# Nanobody variants against a Flavobacterium DUF5655 domain-containing protein

Target, a DUF5655 domain-containing protein from Flavobacterium (possibly a single domain of it): MTRKEHWKNQLNNYTELIEKYKWKQEPMLELVKLFLTNGISELFFPSNSHAALGLSKFANYPLRTEHNMVFISYDQDEDIFKIYFYRGKKNDWLFKKETTVVEDKDINRIKYWLNLI

Starting nanobody (VHH), numbered sequentially along the chain: QVQLQESGGGLVQAGESLRLSCAASGGTISSYDMGWFRQAPGKEREFVASIGSIIGNTYAMDFVKGRFTISRDNSKNTLYLQMNSLKPEDTAVYYCAALGGRRPNLREEDVDYWGQGTQVTVSS

Co-folded model of the target and the binder:
Amino acid sequence: MTRKEHWKNQLNNYTELIEKYKWKQEPMLELVKLFLTNGISELFFPSNSHAALGLSKFANYPLRTEHNMVFISYDQDEDIFKIYFYRGKKNDWLFKKETTVVEDKDINRIKYWLNLI
Amino acid sequence: QVQLQESGGGLVQAGESLRLSCAASGGTISSYDMGWFRQAPGKEREFVASIGSIIGNTYAMDFVKGRFTISRDNSKNTLYLQMNSLKPEDTAVYYCAALGGRRPNLREEDVDYWGQGTQVTVSS
């Protein structure tokens, strides 16, 4: 499966959460659409930890979890994005950021994190 | 291979609480998204709640939201489901599940490993 196909599957996945399960995940669906157009989808592979979107340089489990990852979730009760920066080699989190809007500065930080060795 | 063993089911009265446990062997639960499904008599198995492998994010279906809490203890390699304010409609076999993380893991076809199930019966 190509990286492009993985990203299209994410559109279907969040659509299913919204339509079948009635979860208020429209902000995640819009974020996936943004990532399809702003270059993220050409650089990184998507994955999921439940409804959180994972980003990695590696397509496959478990290799991706042995390296830096970013996870993004939308807390529909608080109406806020949560961005988690994961250190795979240390199996821990560096930090979490909360934001109502994922902006270009957040995108740049995500790219920086995912390119660290 | 991961093997999952549920315990803690039983017969309780409406309004009471139960805590289900799922002990894992042959693998580490911190490597999987973990979840609980249930199957009532005559119904399809349905997703109840899950916890993410890496960030520990939790989700629960609306029919249990506020009443059921999923958690895990990685040091004991054990997943939990705390079930409060039980209702007769919660009567079901409850299954522990290890999920692959290929997509939001709400469907039984996305489960990599199942437990054998534990019966929960809630009388009125």

All structures and outcomes here come from computational prediction, not from experimental measurement.

## 1. Ile55 to Trp, Pro104 to Leu

Changing the binder's Ile55 to Trp in CDR2 and Pro104 to Leu in CDR3 gives a predicted loss. In the starting design, Ile55 rests against the target's aromatic Phe71, Tyr84 and Trp93, and Pro104 against its Asn13, Leu17, Asn48 and Ala51. The variant cannot be placed reliably on the target. Both replacements are larger, so crowding is possible at either site. The starting sequence remains the working design.

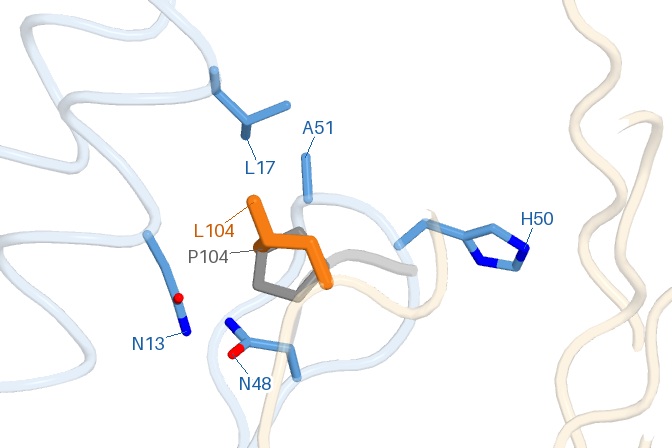
Pro104 to Leu near target Asn13, Leu17, Asn48 and Ala51, with the old side chain in gray, the new one in orange and target residues in blue. In every panel, a dashed line is a polar contact in that particular model; the text follows the consensus of the predictions, so the two can differ.

## 2. Ser50 to Asp, Tyr59 to Gln

Two CDR2 changes, Ser50 to Asp and Tyr59 to Gln, leave the prediction about level. Asp50 keeps the serine's hydrogen bond to target His50. Gln59 still lies against target Trp23 and His50, trading the tyrosine's contact with Ala51 for a backbone hydrogen bond to His50. The main contacts survive, which may explain the tolerance. Neither change is kept.

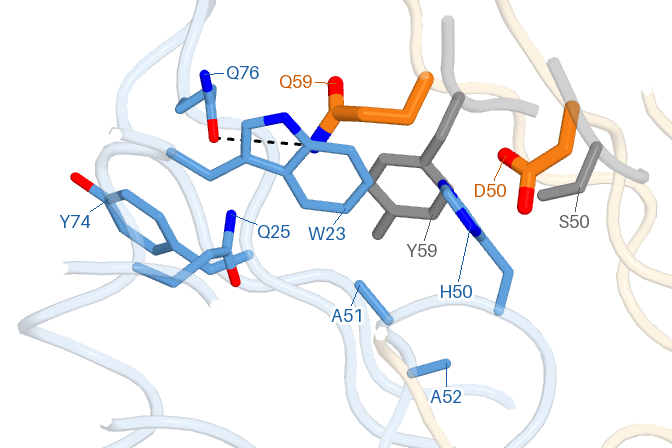
Tyr59 to Gln and Ser50 to Asp beside target Trp23, His50 and Ala51.

## 3. Ile55 to Asp, Tyr59 to Ser, Arg103 to Pro

Ile55 to Asp and Tyr59 to Ser in CDR2, with Arg103 to Pro in CDR3, produce a predicted loss. No dependable complex emerges. Asp55 would bring a charge to the target's aromatic patch, Ser59 may be too short to cover target Trp23, and Pro103 would constrain the loop where arginine met target Asn13. Any of these could contribute, and all are dropped.

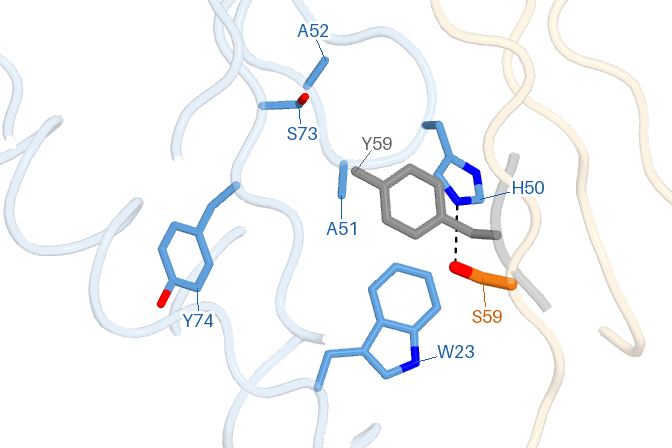
Tyr59 to Ser near target Trp23, His50 and Ala51.

## 4. Tyr32 to Trp, Ser53 to Thr

With Tyr32 to Trp in CDR1 and Ser53 to Thr in CDR2, the prediction is essentially unchanged. Tyr32 only grazes target Tyr61, and the larger tryptophan finds no consistent partner. Thr53 loses a backbone hydrogen bond to target Ser49, while binder Ile51 gains one to target His50, perhaps in compensation. The working design stays the same.

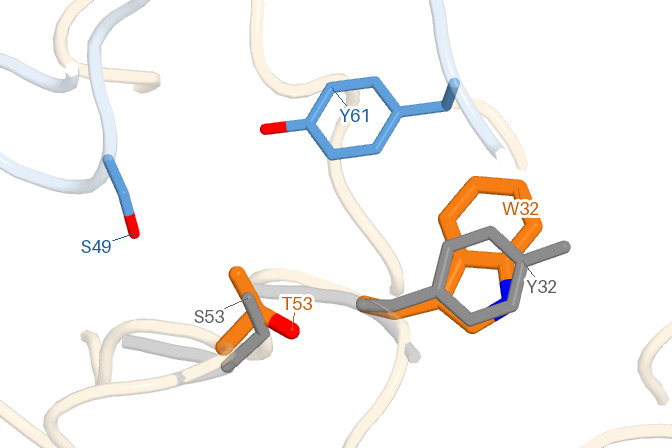
Ser53 to Thr and Tyr32 to Trp with target Ser49 and Tyr61.

## 5. Gly101 to Lys, Glu109 to Gly

The CDR3 pair Gly101 to Lys and Glu109 to Gly brings neither a predicted gain nor a loss. The backbone hydrogen bond between Gly101 and target Asn48 disappears, and the lysine only brushes target Tyr61. Position 109 stays clear of the target in both forms. The bond to Asn48 thus appears dispensable here. The pair is not adopted.

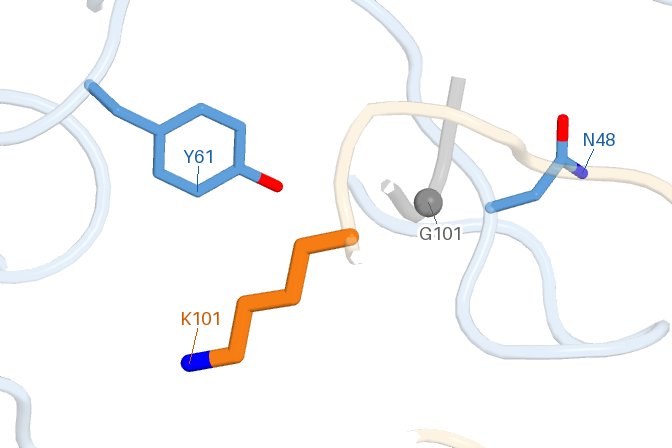
Gly101 to Lys near target Asn48 and Tyr61.

## 6. Asp33 to Gly, Gly101 to Asn

Asp33 to Gly in CDR1 and Gly101 to Asn in CDR3 make little predicted difference. Removing the aspartate side chain eliminates hydrogen bonds to target Ser49 and the His50 backbone, and Asn101 gives up the backbone bond to target Asn48. Binder Asn57 picks up a bond to the His50 backbone, but the contacts do not fully explain why so much can go at so little cost. The starting sequence is retained.

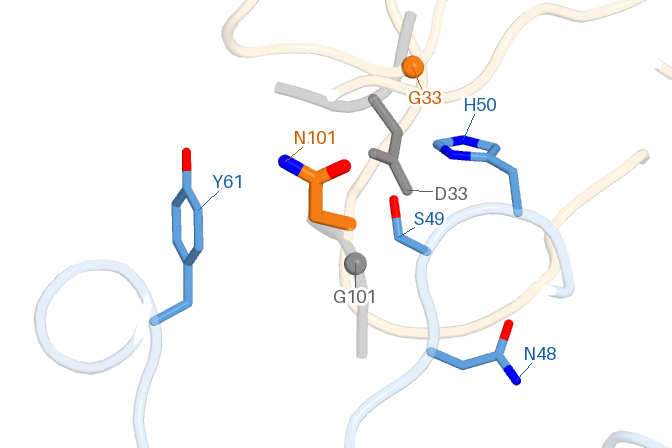
Gly101 to Asn and Asp33 to Gly near target Asn48, Ser49, His50 and Tyr61.

## 7. Gly52 to Arg, Gly100 to Phe

Gly52 to Arg in CDR2 and Gly100 to Phe in CDR3 cause a large predicted loss. Gly52 sits at the edge of contact with target Ser49, while Gly100 has no regular partner. The variant's position on the target is uncertain. Glycine can matter for the space it leaves or the backbone shapes it allows, and bulky replacements may remove either advantage. Both glycines stay.

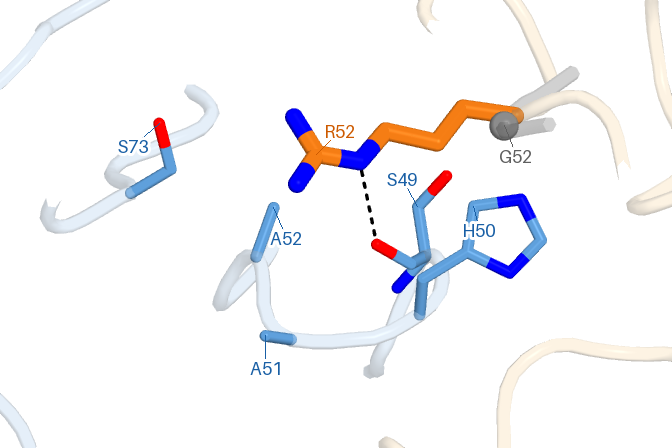
Gly52 to Arg near target Ser49, His50 and Ala51.

## 8. Gly101 to Glu, Pro104 to Met

In CDR3, Gly101 to Glu and Pro104 to Met yield a predicted gain. Glu101 exchanges the backbone bond to target Asn48 for contact with Tyr61 and a salt bridge to Arg64. Met104 keeps the proline's partners and also reaches target Tyr14, plausibly because its long, flexible side chain extends farther along the helix. Charge pairing and added packing could both contribute. This variant becomes the working design.

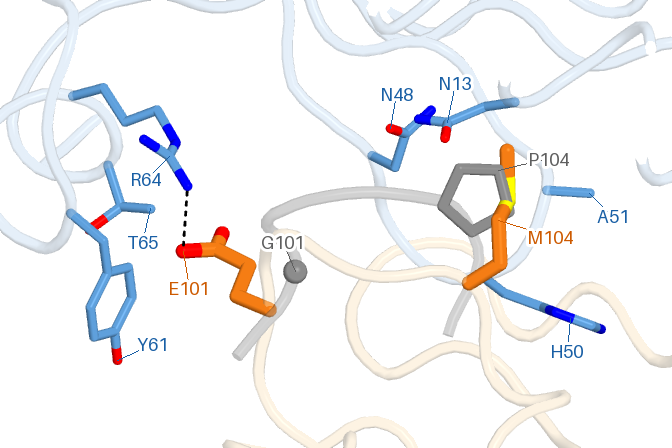
Pro104 to Met and Gly101 to Glu with target Asn13, Asn48, Ala51, Tyr61 and Arg64.

## 9. Asn57 to Pro, Tyr59 to Ser

Combining Asn57 to Pro with Tyr59 to Ser in CDR2 leads to a large predicted loss. No trustworthy binding arrangement is found. Asn57 lies lightly along target Ser49 to Ala52, where proline could distort the binder's backbone. Ser59 again removes the ring that covers target Trp23 and His50, although it has not been tested alone. Both changes are discarded.

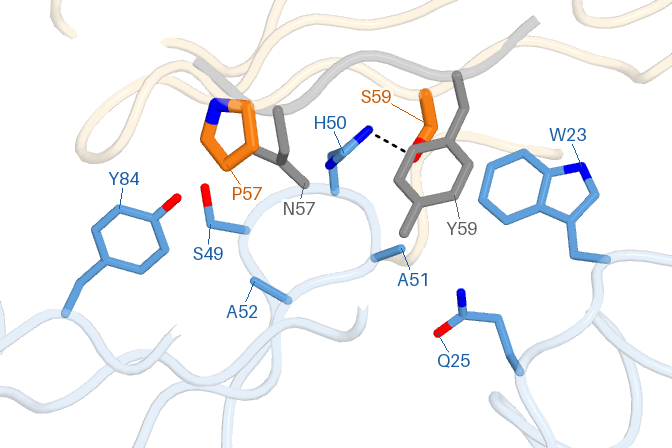
Tyr59 to Ser and Asn57 to Pro near target Trp23 and Ser49 to Ala52.

## 10. Asp33 to Leu, Asn57 to Phe, Met104 to Tyr

Asp33 to Leu, Asn57 to Phe and Met104 to Tyr, one in each CDR, give a large predicted loss. The complex is too uncertain to read new contacts from. Leucine cannot reproduce the aspartate's bonds to target Ser49 and His50, but those were expendable in variant 6, so added bulk at these sites seems a likelier cause. The working design is unchanged.

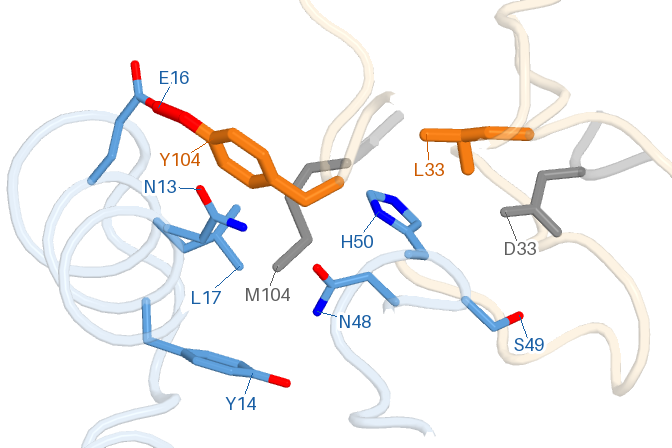
Met104 to Tyr and Asp33 to Leu near target Asn13, Tyr14, Leu17, Ser49 and His50.

## 11. Ser50 to Arg, Tyr59 to Phe

The CDR2 changes Ser50 to Arg and Tyr59 to Phe result in a large predicted loss. Both original residues contact target His50, and the variant has no well-defined placement. Phenylalanine removes only a hydroxyl, whereas arginine puts a long, charged chain where a small serine bonds to the histidine. Arginine is therefore the stronger suspect, though unproven. Neither is carried forward.

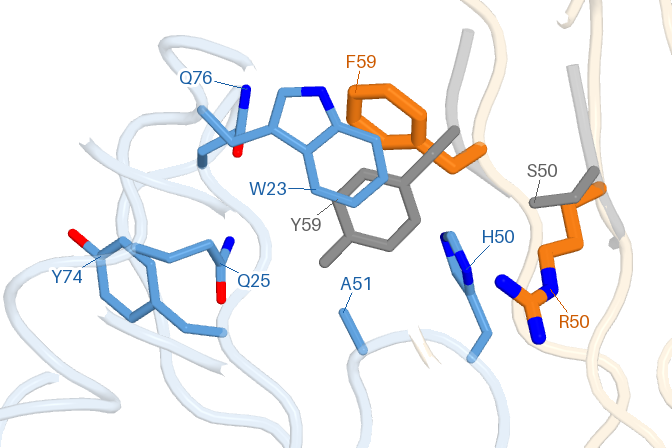
Tyr59 to Phe and Ser50 to Arg beside target Trp23 and His50.

## 12. Asp33 to Ser, Ile55 to Thr, Leu106 to Arg

For Asp33 to Ser, Ile55 to Thr and Leu106 to Arg, spread across the CDRs, the predicted loss is large. The variant does not settle convincingly on the target. Thr55 offers less nonpolar surface to target Phe71 and Tyr84, and Arg106 would put a charge where leucine meets target Leu17, Tyr21 and Trp23. Poorer hydrophobic packing is a reasonable inference. Variant 8 remains the working design.

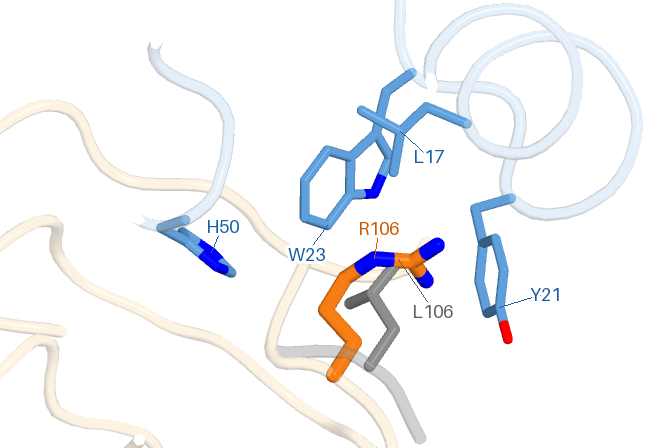
Leu106 to Arg near target Leu17, Tyr21 and Trp23.

## 13. Tyr59 to Leu, Glu101 to Lys, Arg102 to Glu

Tyr59 to Leu in CDR2, with Glu101 to Lys and Arg102 to Glu in CDR3, produces a predicted gain. Leu59 preserves contact with target Trp23, His50 and Ala51, so an aromatic ring is not required. Arg102 had been close to the like-charged target Arg64. Glu102 now takes over the salt bridge from position 101 and, like Lys101, lies against target Tyr61.

Binder Asn57 and Arg103 also gain hydrogen bonds to target His50, while Asp33 loses its bond to target Ser49. Relief of charge repulsion is a plausible contributor, but is not isolated. All three changes enter the working design.

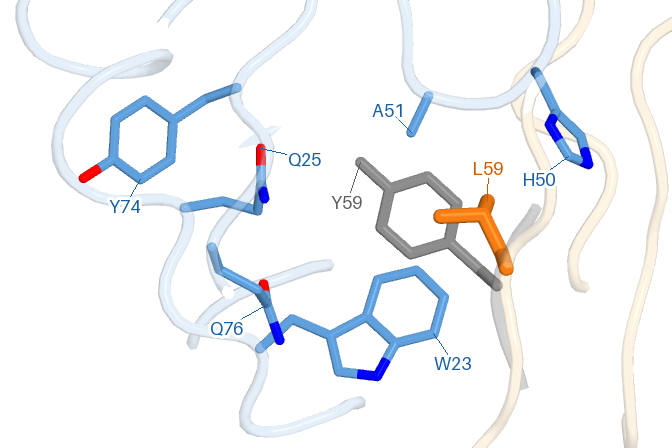
Tyr59 to Leu beside target Trp23, His50 and Ala51.

## 14. Leu99 to Gln, Asn105 to Ile

Leu99 to Gln and Asn105 to Ile, both in CDR3, bring a large predicted gain. Position 99 has no sustained target contact before or after. Asn105 only skims target His50, whereas Ile105 nestles against target Leu17, Tyr21 and Trp23, a hydrophobic patch well suited to a branched nonpolar side chain.

Binder Gly52, Asn57 and Met104 add hydrogen bonds to target His50. Asp33 loses its bond to that residue, Lys101 leaves target Tyr61, and Leu106 leaves target Tyr21. The contacts point to Ile105 as the main contributor, though an indirect effect of Gln99 cannot be excluded. Both are carried forward.

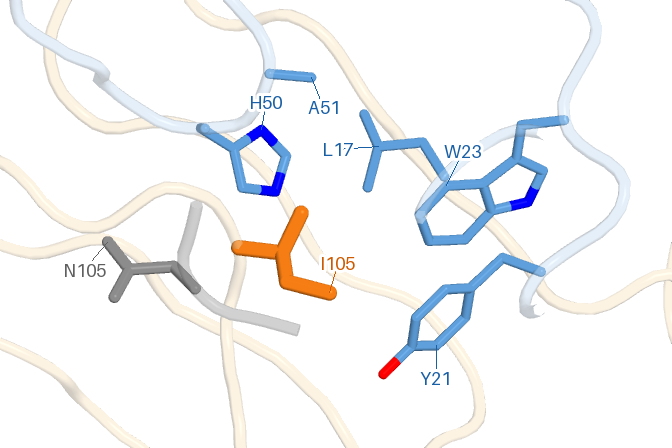
Asn105 to Ile with target Leu17, Tyr21, Trp23 and His50.

## 15. Leu59 to Tyr, Met104 to Pro

Changing Leu59 to Tyr and Met104 to Pro, the starting residues, gives a large predicted loss. Tyr59 keeps the leucine's contacts and adds target Ala51. Pro104 retains target Asn13 and Asn48 but loses Tyr14, Leu17 and Ala51, along with the methionine's backbone bonds to His50 and Ala51. Binder Gly52 and Asn57 also lose bonds to target His50.

Proline is shorter and has no backbone NH to donate, which suggests that it fits the current arrangement poorly, although the tyrosine may share the cost. Leu59 and Met104 stay.

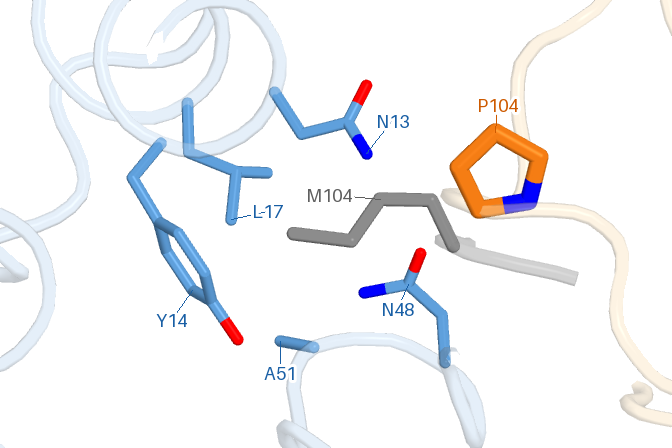
Met104 to Pro near target Asn13, Tyr14, Leu17, Asn48 and Ala51.

## 16. Asn57 to Ser, Arg103 to Ser

With Asn57 to Ser in CDR2 and Arg103 to Ser in CDR3, the prediction shows a large loss. Asn57 hydrogen-bonds to target His50, including its backbone, while the shorter serine makes only glancing contact. Ser103 keeps the backbone bond to His50 but not the one to target Asn48, and binder Met104 loses its bond to His50. The network around this histidine appears to loosen. Neither serine is kept.

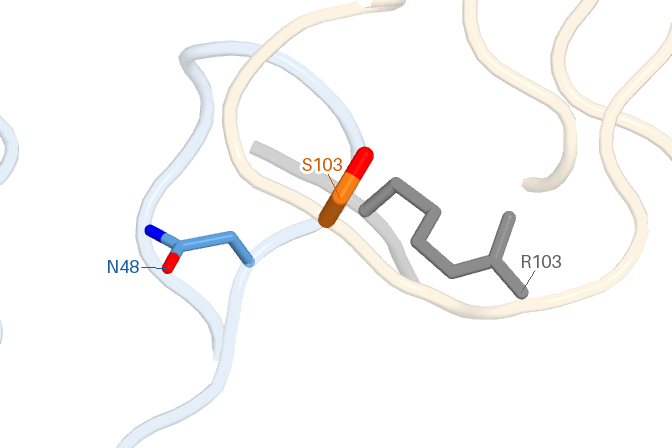
Arg103 to Ser beside target Asn48.

## 17. Gly52 to Leu, Ile54 to Lys, Ile105 to Val

Gly52 to Leu and Ile54 to Lys in CDR2, plus Ile105 to Val in CDR3, amount to a large predicted loss. No reliable complex is modelled. Leu52 may crowd the close backbone approach to target His50, Lys54 would bring a charge to target Phe71 and Tyr86, and Val105 would offer less surface to the patch around target Trp23. These effects cannot be separated, and the working design stands.

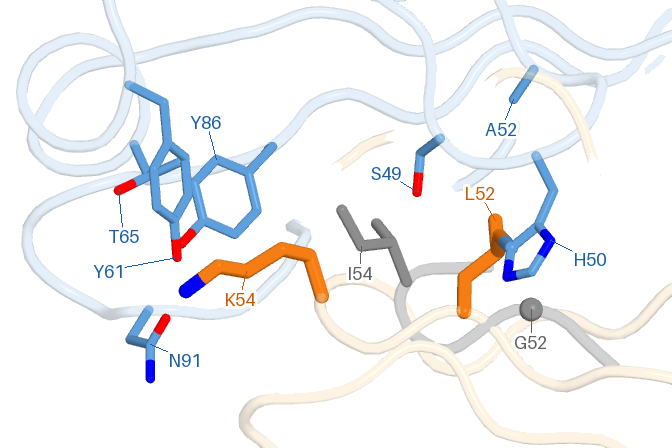
Ile54 to Lys and Gly52 to Leu near target Ser49, His50 and Tyr86.

## 18. Asp33 to Asn, Ile55 to Asn

Asp33 to Asn in CDR1 and Ile55 to Asn in CDR2 give a large predicted loss. Asn33 lies against target His50 as the aspartate does. Asn55 keeps the contact with target Tyr84 and adds hydrogen bonds to it and to Ser73, but binder Gly52 and Asn57 lose bonds to target His50. The new polar contacts may shift CDR2 away from a more valuable network. Both changes are dropped.

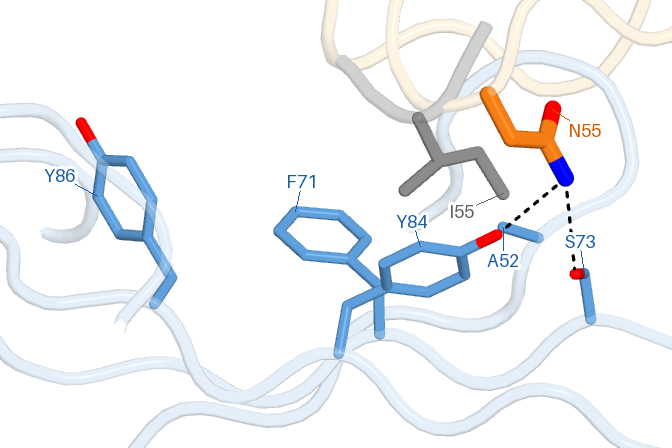
Ile55 to Asn with target Phe71, Ser73, Tyr84 and Tyr86.

## Final design and target preferences

Variant 14 is the best design overall, with a large predicted gain over the start and a confidently modelled interface. It differs from the starting sequence at Leu59, Gln99, Lys101, Glu102, Met104 and Ile105.

Final sequence: QVQLQESGGGLVQAGESLRLSCAASGGTISSYDMGWFRQAPGKEREFVASIGSIIGNTLAMDFVKGRFTISRDNSKNTLYLQMNSLKPEDTAVYYCAAQGKERMILREEDVDYWGQGTQVTVSS

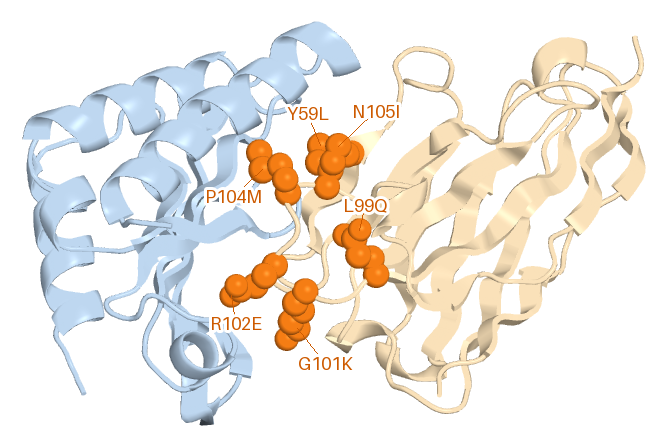
The final complex, with the target in pale blue, the binder in pale orange and side chains that differ from the start as orange spheres.

The predictions favor nonpolar side chains on either side of a hydrogen-bonded center at target His50. On one side, binder Met104 reaches target Tyr14 and Leu17, Ile105 covers Leu17, Tyr21 and Trp23, and Leu59 lies against Trp23 and His50, supported by framework Phe47 and Met61. On the other, binder Ile54 and Ile55 meet target Phe71, Tyr84 and Tyr86. Target His50 itself is best served by small or polar residues at binder Ser50, Gly52 and Asn57, and by the backbone of Arg103 and Met104. At the edges, the favored charges are complementary, with binder Glu102 facing target Arg64 and binder Arg107 facing target Glu16.

The predictions disfavor variants with bulk at binder position 52, arginine at 50, serine at 59, a return to proline at 104, or polar and charged replacements for Ile54, Ile55 and Leu106. Because every variant combines changes, these preferences are inferences, and no single change is shown to be responsible.